# Mutating an antibody Fv against a winged helix-turn-helix regulator

The target is a winged helix-turn-helix transcriptional regulator from the TACK group, possibly a single domain of it: MVKLNKTDEKIVNTLKEAKKALTLQELADLTGEPSKKIFRSLRKLFENEIVSTQARKYSLLFEDLKAIKTKLASKGEEPDV

The starting binder is an antibody Fv: VH: QVQLVQSGAEVKKPGSSVKVSCKASGGSISNFAVSWVRQAPGQGLEWMGWIVPGFGSTNYAQKFQGRVIITADESSNTAYMELNSLKSEDTAVYYCAKARPKLIDLFRVRLGTPLSIWGQGTMVTVSS VL: DIVLTQTPLSLPVSLGDQASISCRSSQSLLDSDGNNLLHWYLQKPGQSPKLLIYKGSKRVSGVPDRFSGSGSGTDFTLKISRVEAEDLGVYFCSQTLEGSPITFGAGTKLELK

Structure prediction before any mutation:
Amino acid sequence: MVKLNKTDEKIVNTLKEAKKALTLQELADLTGEPSKKIFRSLRKLFENEIVSTQARKYSLLFEDLKAIKTKLASKGEEPDV
Amino acid sequence: QVQLVQSGAEVKKPGSSVKVSCKASGGSISNFAVSWVRQAPGQGLEWMGWIVPGFGSTNYAQKFQGRVIITADESSNTAYMELNSLKSEDTAVYYCAKARPKLIDLFRVRLGTPLSIWGQGTMVTVSS
Amino acid sequence: DIVLTQTPLSLPVSLGDQASISCRSSQSLLDSDGNNLLHWYLQKPGQSPKLLIYKGSKRVSGVPDRFSGSGSGTDFTLKISRVEAEDLGVYFCSQTLEGSPITFGAGTKLELK
């Protein structure tokens, strides 16, 4: 089962508050987390279809953290399919 | 759950082109790879290429290089496959299929995941 | 390109039989993470292929446990412990190894005797 860690949740909340797509560096600046940690979280969120990307900016595919957790609970345990 | 719905069957003359659409629902096309695979009547499956729209990346099987164009329109959540200079040997069912791309870095993705969700297929018949 | 050779091409069975299908690859399908990038599909008449097994042995959710995949590197097997009517159709193996085009085996038709 895919679960969100603290950094994942910070990114989601930051994207929700920004109401626009943000780059990795913008997310690192706003969250106070190291860029490498932000990348690992963005990779996880992208590969689980929680965020989308275009032109190196990331945006949420869901309204908020609650909607994301509901979606992840319903997706099952197969992140590669 | 992501679903892929393809455009309807087409009958084409040799030398013409066909453009098949593949509309996604239940997910954003920007998040996944769309492969195109064809199957001639009574034959096996043949991969034609993929697109990862979020990264603007395409890759074509060498057999189709120069004849196939795979595109996506993110605003309509739709991928397209265009095959030019049609021959009778191109008569087949054409499928789009989703795979999950894996991020290597900010600029690159890899595929190593299966084609997990398939469209219903589009029969393209090429006859004089 | 990576060639996948399936045997047999036709597999006549009675319902309740065990079935075994082989897929042999022209090169190793292990990736740098130790995953076997070999997947199994079933295509029933008039339908799109459906993924059953991925990465050699992992069953897709909802696929009955009578389906099992095994093997590593170049030699892979799909087994069905007790064939049911809904299992009939054509089985394809496919590989997704990085740096190579996606390829498929020729298929194995599982059919009633």

The site centers on a helical face of the target bearing Phe39, Arg43, Phe46 and Glu47. It extends through Glu49 to the strand from Val51 to Gln54, and takes in Leu24 and the C-terminal tail, Glu78 to Val81. The heavy-chain CDRs cover most of it, while the light chain meets the tail.

Nothing here is measured: every structure and every effect on binding is a prediction. Numbering is sequential along each chain, not by an antibody scheme. Binder residues are marked VH or VL, and unmarked residues are the target's. Each mutant is built on, and compared with, the best design so far, called the template.

## VH N31W

VH Asn31, in CDR-H1, hydrogen-bonds to the backbone of Phe46 and Val51 and lies against Glu49 and Ser52. The N31W mutant is predicted to bind far worse, and the template stands. No reliable pose emerges, so the new contacts are unknown. An indole is probably too large here, and cannot reproduce the amide's hydrogen bonds.

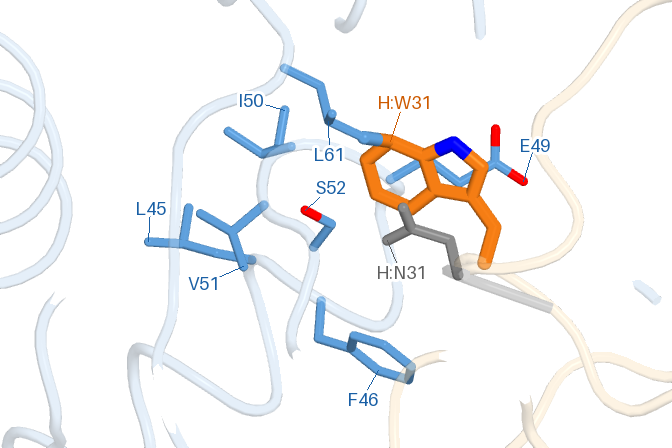
VH N31W near Phe46, Glu49, Val51 and Ser52, with the old side chain gray, the new one orange and target residues blue. Only one of the repeated predictions is pictured each time, with dashes for its possible hydrogen bonds; the description keeps to bonds found in a majority of the models.

## VH K102Q

In CDR-H3, VH Lys102 rests against Glu47 and forms a salt bridge with Asp80. K102Q seems to diminish predicted affinity and is dropped. This complex cannot be modeled with confidence either, but removing a positive charge beside two carboxylates is a plausible cause.

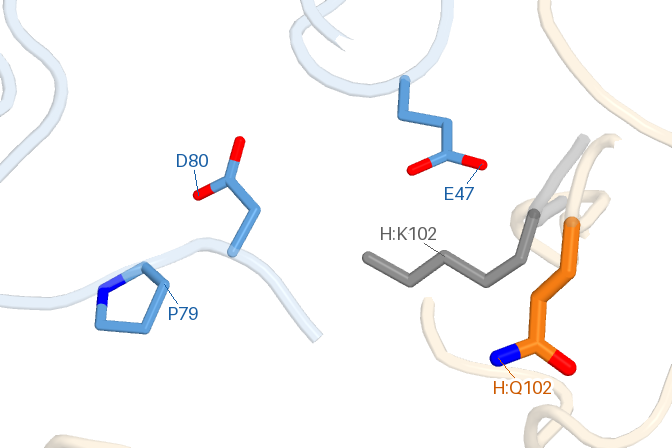
VH K102Q with Glu47, Pro79 and Asp80.

## VH S30N

VH Ser30, in CDR-H1, only grazes Phe46, Ser52 and Thr53. Carrying S30N, the binder outperforms the template in predicted binding, and the mutation is kept. The asparagine adds just a faint contact with Gln54, too little to explain the gain. Its effect may be indirect, since the neighboring VH Asn31 now also hydrogen-bonds to Ser52.

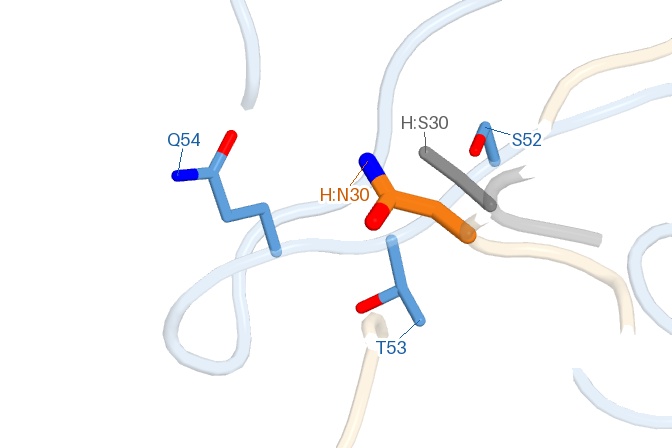
VH S30N with Ser52, Thr53 and Gln54.

## VH N31Y

VH Asn31 now bonds to Ser52 as well as to the Phe46 and Val51 backbone, and nestles against Phe46 and Glu49. The N31Y mutant is expected to associate far less readily than the template and is discarded. As with tryptophan, there is no trustworthy pose. A hydroxyl at the far end of a ring is presumably no substitute for a compact amide.

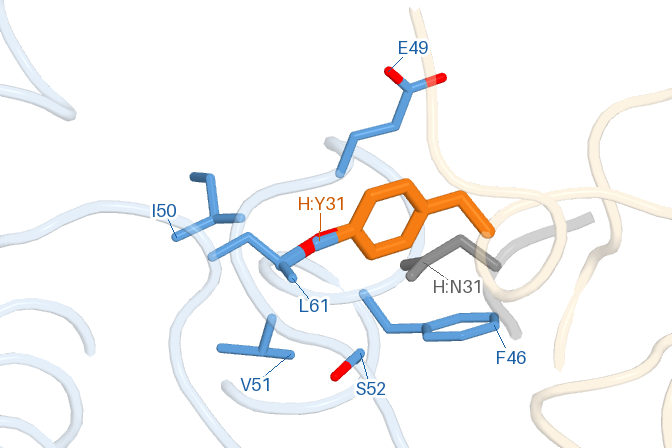
VH N31Y with Phe46, Glu49, Val51 and Ser52.

## VH L106P

VH Leu106, in CDR-H3, sits on the hydrophobic pair Leu24 and Phe39. The L106P mutant is predicted to bind better and becomes the template, carrying S30N with it. Proline touches the same two residues, so the contacts alone do not account for the improvement. Its ring may restrain the long loop in a suitable shape while still offering a nonpolar surface.

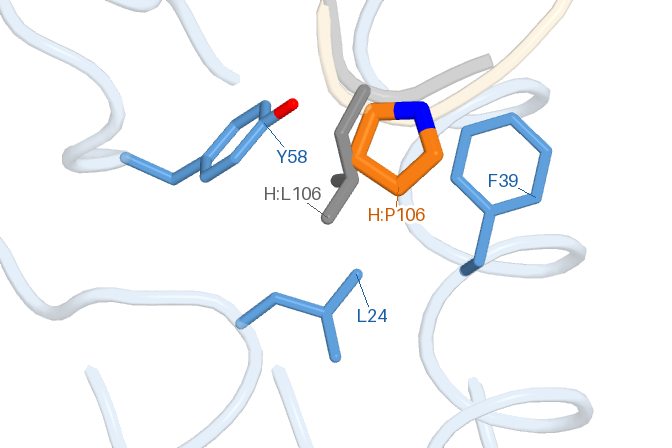
VH L106P with Leu24, Phe39 and Tyr58.

## VH L103V

VH Leu103 lies against Phe39, Arg43 and Phe46, and its backbone hydrogen-bonds to Glu47. L103V seems to leave predicted affinity about intact, and the template keeps leucine. Valine preserves all these interactions and also packs against Glu47. The helical face apparently accepts either aliphatic side chain.

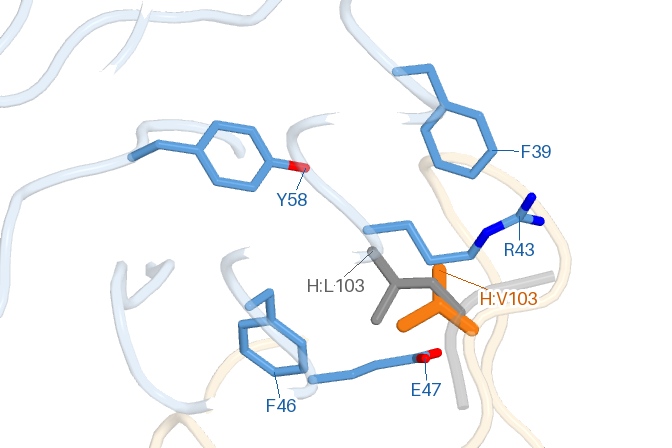
VH L103V with Phe39, Arg43, Phe46 and Glu47.

## VH N30D

VH Asn30 makes only glancing contact with Phe46, Ser52, Thr53 and Gln54. With N30D, the binder underperforms the template in predicted binding, so asparagine stays. The aspartate hydrogen-bonds to Gln54, and VH Arg100 gains a bond to the Val81 backbone, but VH Asn31 loses its bond to Ser52. That loss, or the added negative charge, may outweigh the gains.

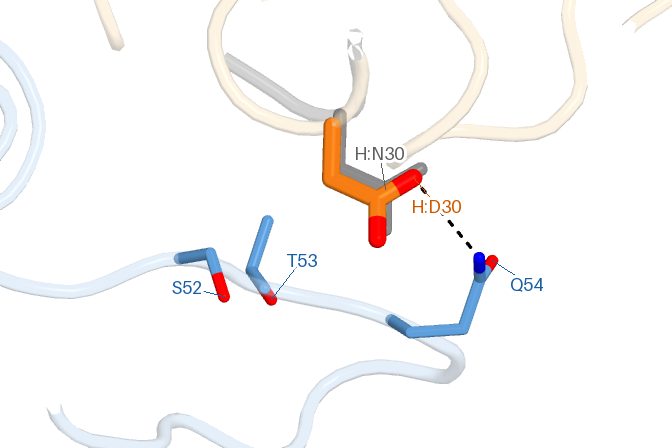
VH N30D with Ser52, Thr53 and Gln54.

## VH N30Q

This mutation lengthens VH Asn30, at the edge of the Ser52 to Gln54 stretch, by one methylene. The mutant is expected to associate less readily and is set aside. Glutamine reaches the Thr53 backbone with a hydrogen bond, and again the bond from VH Asn31 to Ser52 disappears. Since glutamine is neutral, charge cannot explain both results. What matters at VH position 30 may be how well it leaves its neighbor placed.

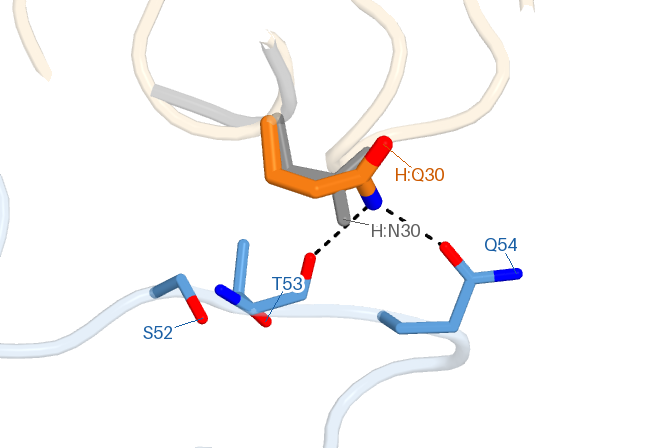
VH N30Q with Ser52, Thr53 and Gln54.

## VH N31I

Here isoleucine replaces VH Asn31, the hydrogen-bond partner of Phe46, Val51 and Ser52. The mutant is predicted to bind worse and is not kept, though the penalty is smaller than with the aromatics.

Isoleucine fits against Phe46, Glu49, Ser52 and Leu61, while VH Arg100 adds contacts with Glu49 and Pro79 and a bond to the Val81 backbone. The amide's hydrogen bonds are gone, however. The three substitutions together suggest that losing those bonds is costly, and that bulk compounds the cost.

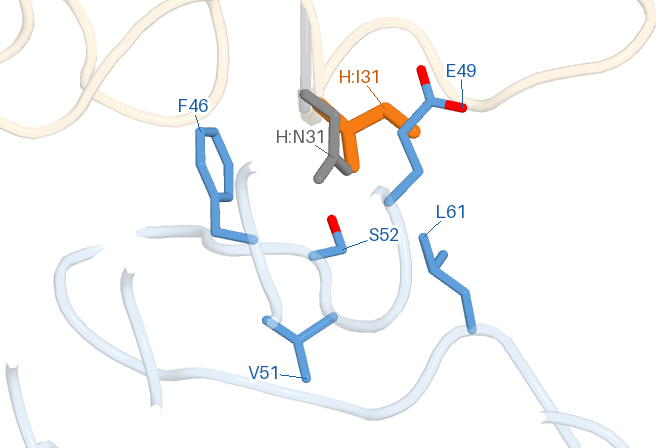
VH N31I with Phe46, Glu49, Val51, Ser52 and Leu61.

## VH K102R

In the current template's model, VH Lys102 merely brushes Glu47, without the earlier salt bridge to Asp80. K102R seems to leave computed affinity essentially unchanged, and lysine is retained. Arginine makes the same marginal contact. Taken with the glutamine result, this suggests that positive charge near the acidic residues matters more than any fixed pairing.

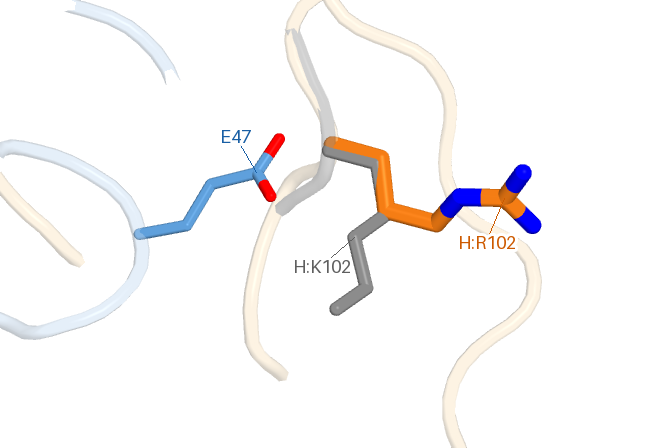
VH K102R with Glu47.

## VH F32Y

VH Phe32, in CDR-H1, scarcely reaches Glu49. Carrying F32Y, the binder outperforms the template in predicted binding, and the mutation joins S30N and L106P.

Tyrosine both packs against Glu49 and hydrogen-bonds to it. The likely benefit is that the ring is preserved while the added hydroxyl gives a nearby carboxylate a donor. VH Arg100 also gains its bond to the Val81 backbone, but that appears in N30D and N31I too, so it is a less convincing explanation.

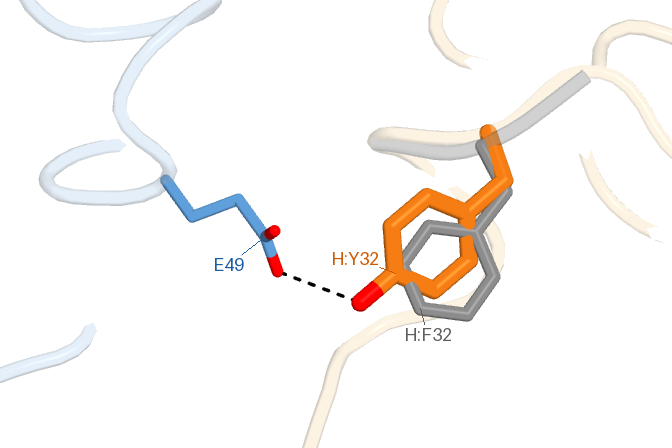
VH F32Y with Glu49.

## VL Y54F

VL Tyr54, a framework residue, supports Asp80 and Val81 in the target's tail. The Y54F mutant is expected to associate about as readily as the template, which stays as it is. Phenylalanine maintains both contacts, so here the ring seems to do the work and the hydroxyl adds little.

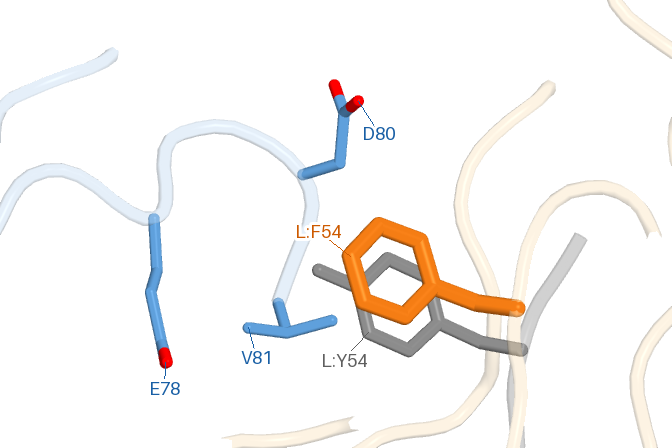
VL Y54F with Glu78, Asp80 and Val81.

## VH G54N

VH Gly54, in CDR-H2, passes Thr53, Gln54 and Ala55 with minimal contact. The G54N mutant is predicted to bind far worse and is rejected.

The asparagine presses against Thr53, and contacts fall away in all three heavy-chain CDRs. VH Asn31 loses its packing on Glu49, VH Phe55 leaves Phe46, and VH Leu103 loses its backbone bond to Glu47. Glycine probably permits a close approach, or a loop conformation, that the added side chain disrupts.

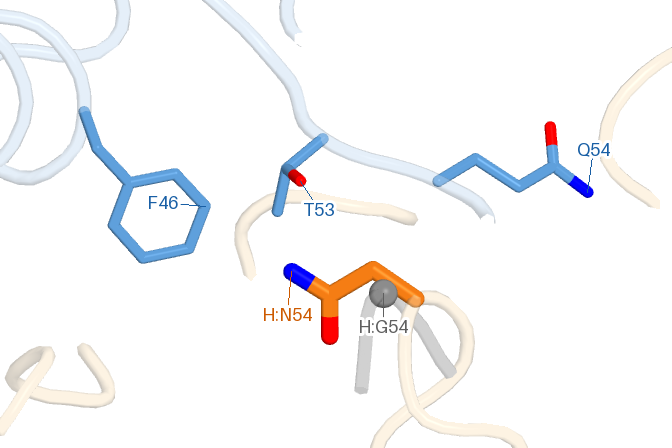
VH G54N with Phe46, Thr53 and Gln54.

## VH D105S

VH Asp105, in CDR-H3, only skims Phe39. D105S seems to have little effect on predicted affinity and is not carried forward. Serine is just as peripheral, suggesting that the carboxylate neither helps nor hinders much.

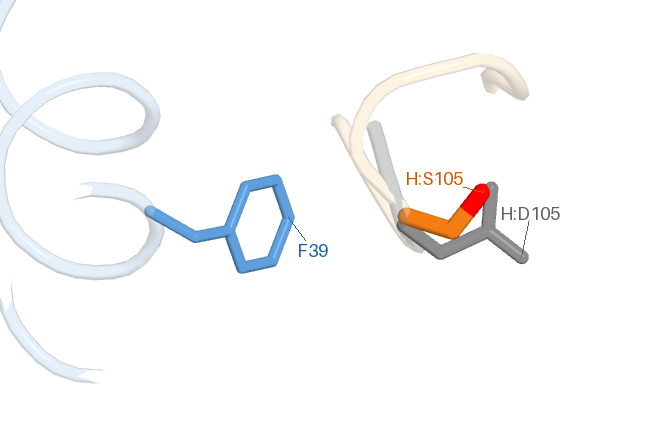
VH D105S with Phe39.

## VH S116L

VH Ser116, near the end of CDR-H3, touches the terminal Val81. With S116L, the binder falls short of the template in predicted binding, so serine remains.

Leucine still contacts Val81, and VL Tyr54 gains a hydrogen bond to the Asp80 backbone. But VH Arg100 loses its salt bridge with Glu49, its contact with Asp80 and its bond to the Val81 backbone. The larger side chain probably shifts the tail and unsettles that network.

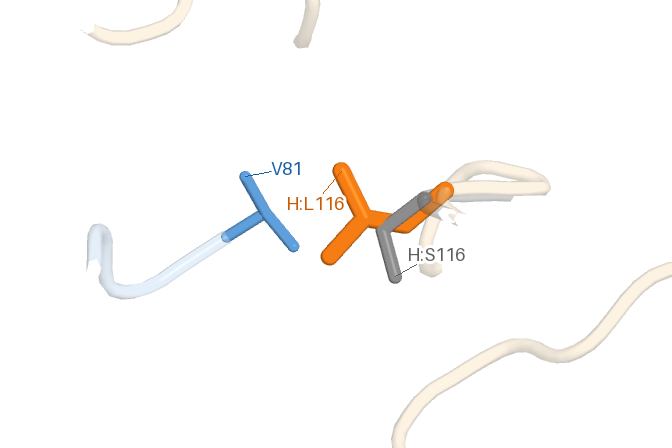
VH S116L with Val81.

## VH R100L

VH Arg100, in CDR-H3, forms a salt bridge with Glu49, bonds to the Val81 backbone and lies along Pro79, Asp80 and Val81. The R100L mutant is expected to associate less readily, and the template is unchanged.

Leucine retains only packing against Glu49. Elsewhere, VH Pro101 loses contact with Phe46, and VL Tyr54 with Asp80. Arginine's reach and charge appear to tie the acidic tail to the rest of the site, which a short nonpolar side chain cannot do.

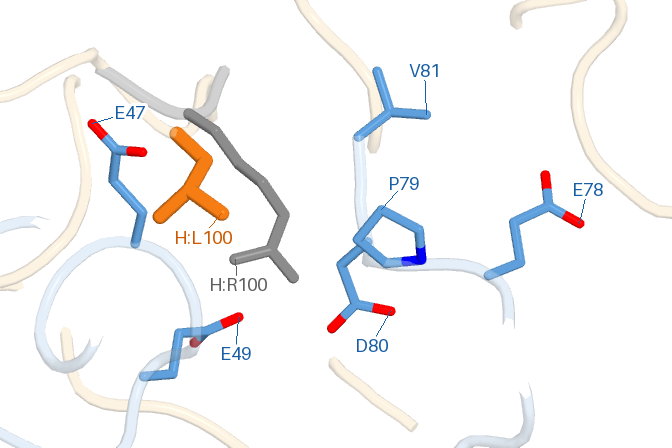
VH R100L with Glu49, Pro79, Asp80 and Val81.

## The resulting design

The best design overall is VH S30N+F32Y+L106P: VH: QVQLVQSGAEVKKPGSSVKVSCKASGGSINNYAVSWVRQAPGQGLEWMGWIVPGFGSTNYAQKFQGRVIITADESSNTAYMELNSLKSEDTAVYYCAKARPKLIDPFRVRLGTPLSIWGQGTMVTVSS VL: DIVLTQTPLSLPVSLGDQASISCRSSQSLLDSDGNNLLHWYLQKPGQSPKLLIYKGSKRVSGVPDRFSGSGSGTDFTLKISRVEAEDLGVYFCSQTLEGSPITFGAGTKLELK

It is predicted to bind far better than the starting Fv, and its interface is modeled with confidence.

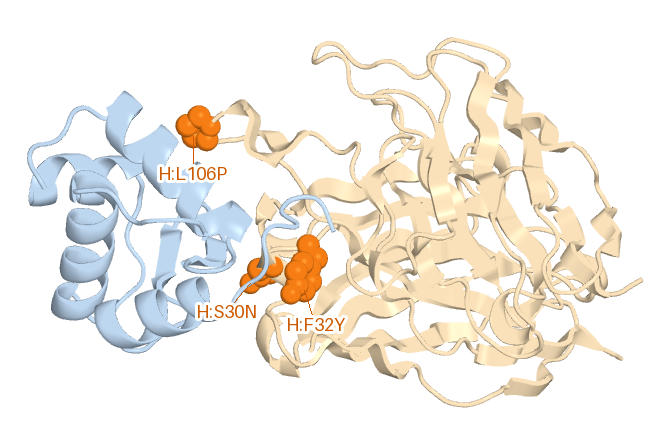
The whole final complex, with the target pale blue, the binder pale orange and the side chains that differ from the start as orange spheres.

## What this target wants

Around Phe46, Val51 and Ser52, the predictions favor a compact amide, VH Asn31, that can satisfy the target's backbone. Asparagine is also the best of the residues tried at VH position 30, and glycine is preferred at VH position 54, beside the strand.

The acidic residues favor donors and positive charge. Glu49 takes both VH Tyr32 and VH Arg100, and the arginine also holds the tail. Lysine or arginine serves at VH position 102, near Glu47 and Asp80. The tail rests on a ring at VL position 54 and a small residue at VH position 116. VL Lys55 pairs with Asp80, though it is untested.

The surface of Leu24, Phe39 and Phe46 suits modest nonpolar side chains: leucine or valine at VH position 103, and proline at VH position 106. VH Phe55, VH Pro101 and VH Phe107 add packing but are likewise untested.

The predictions disfavor aromatic or aliphatic replacements for VH Asn31, added bulk at VH Gly54 or VH Ser116, and loss of charge at VH Arg100 or VH Lys102. They also caution against aspartate or glutamine at VH position 30, where a new hydrogen bond comes with the loss of one next door.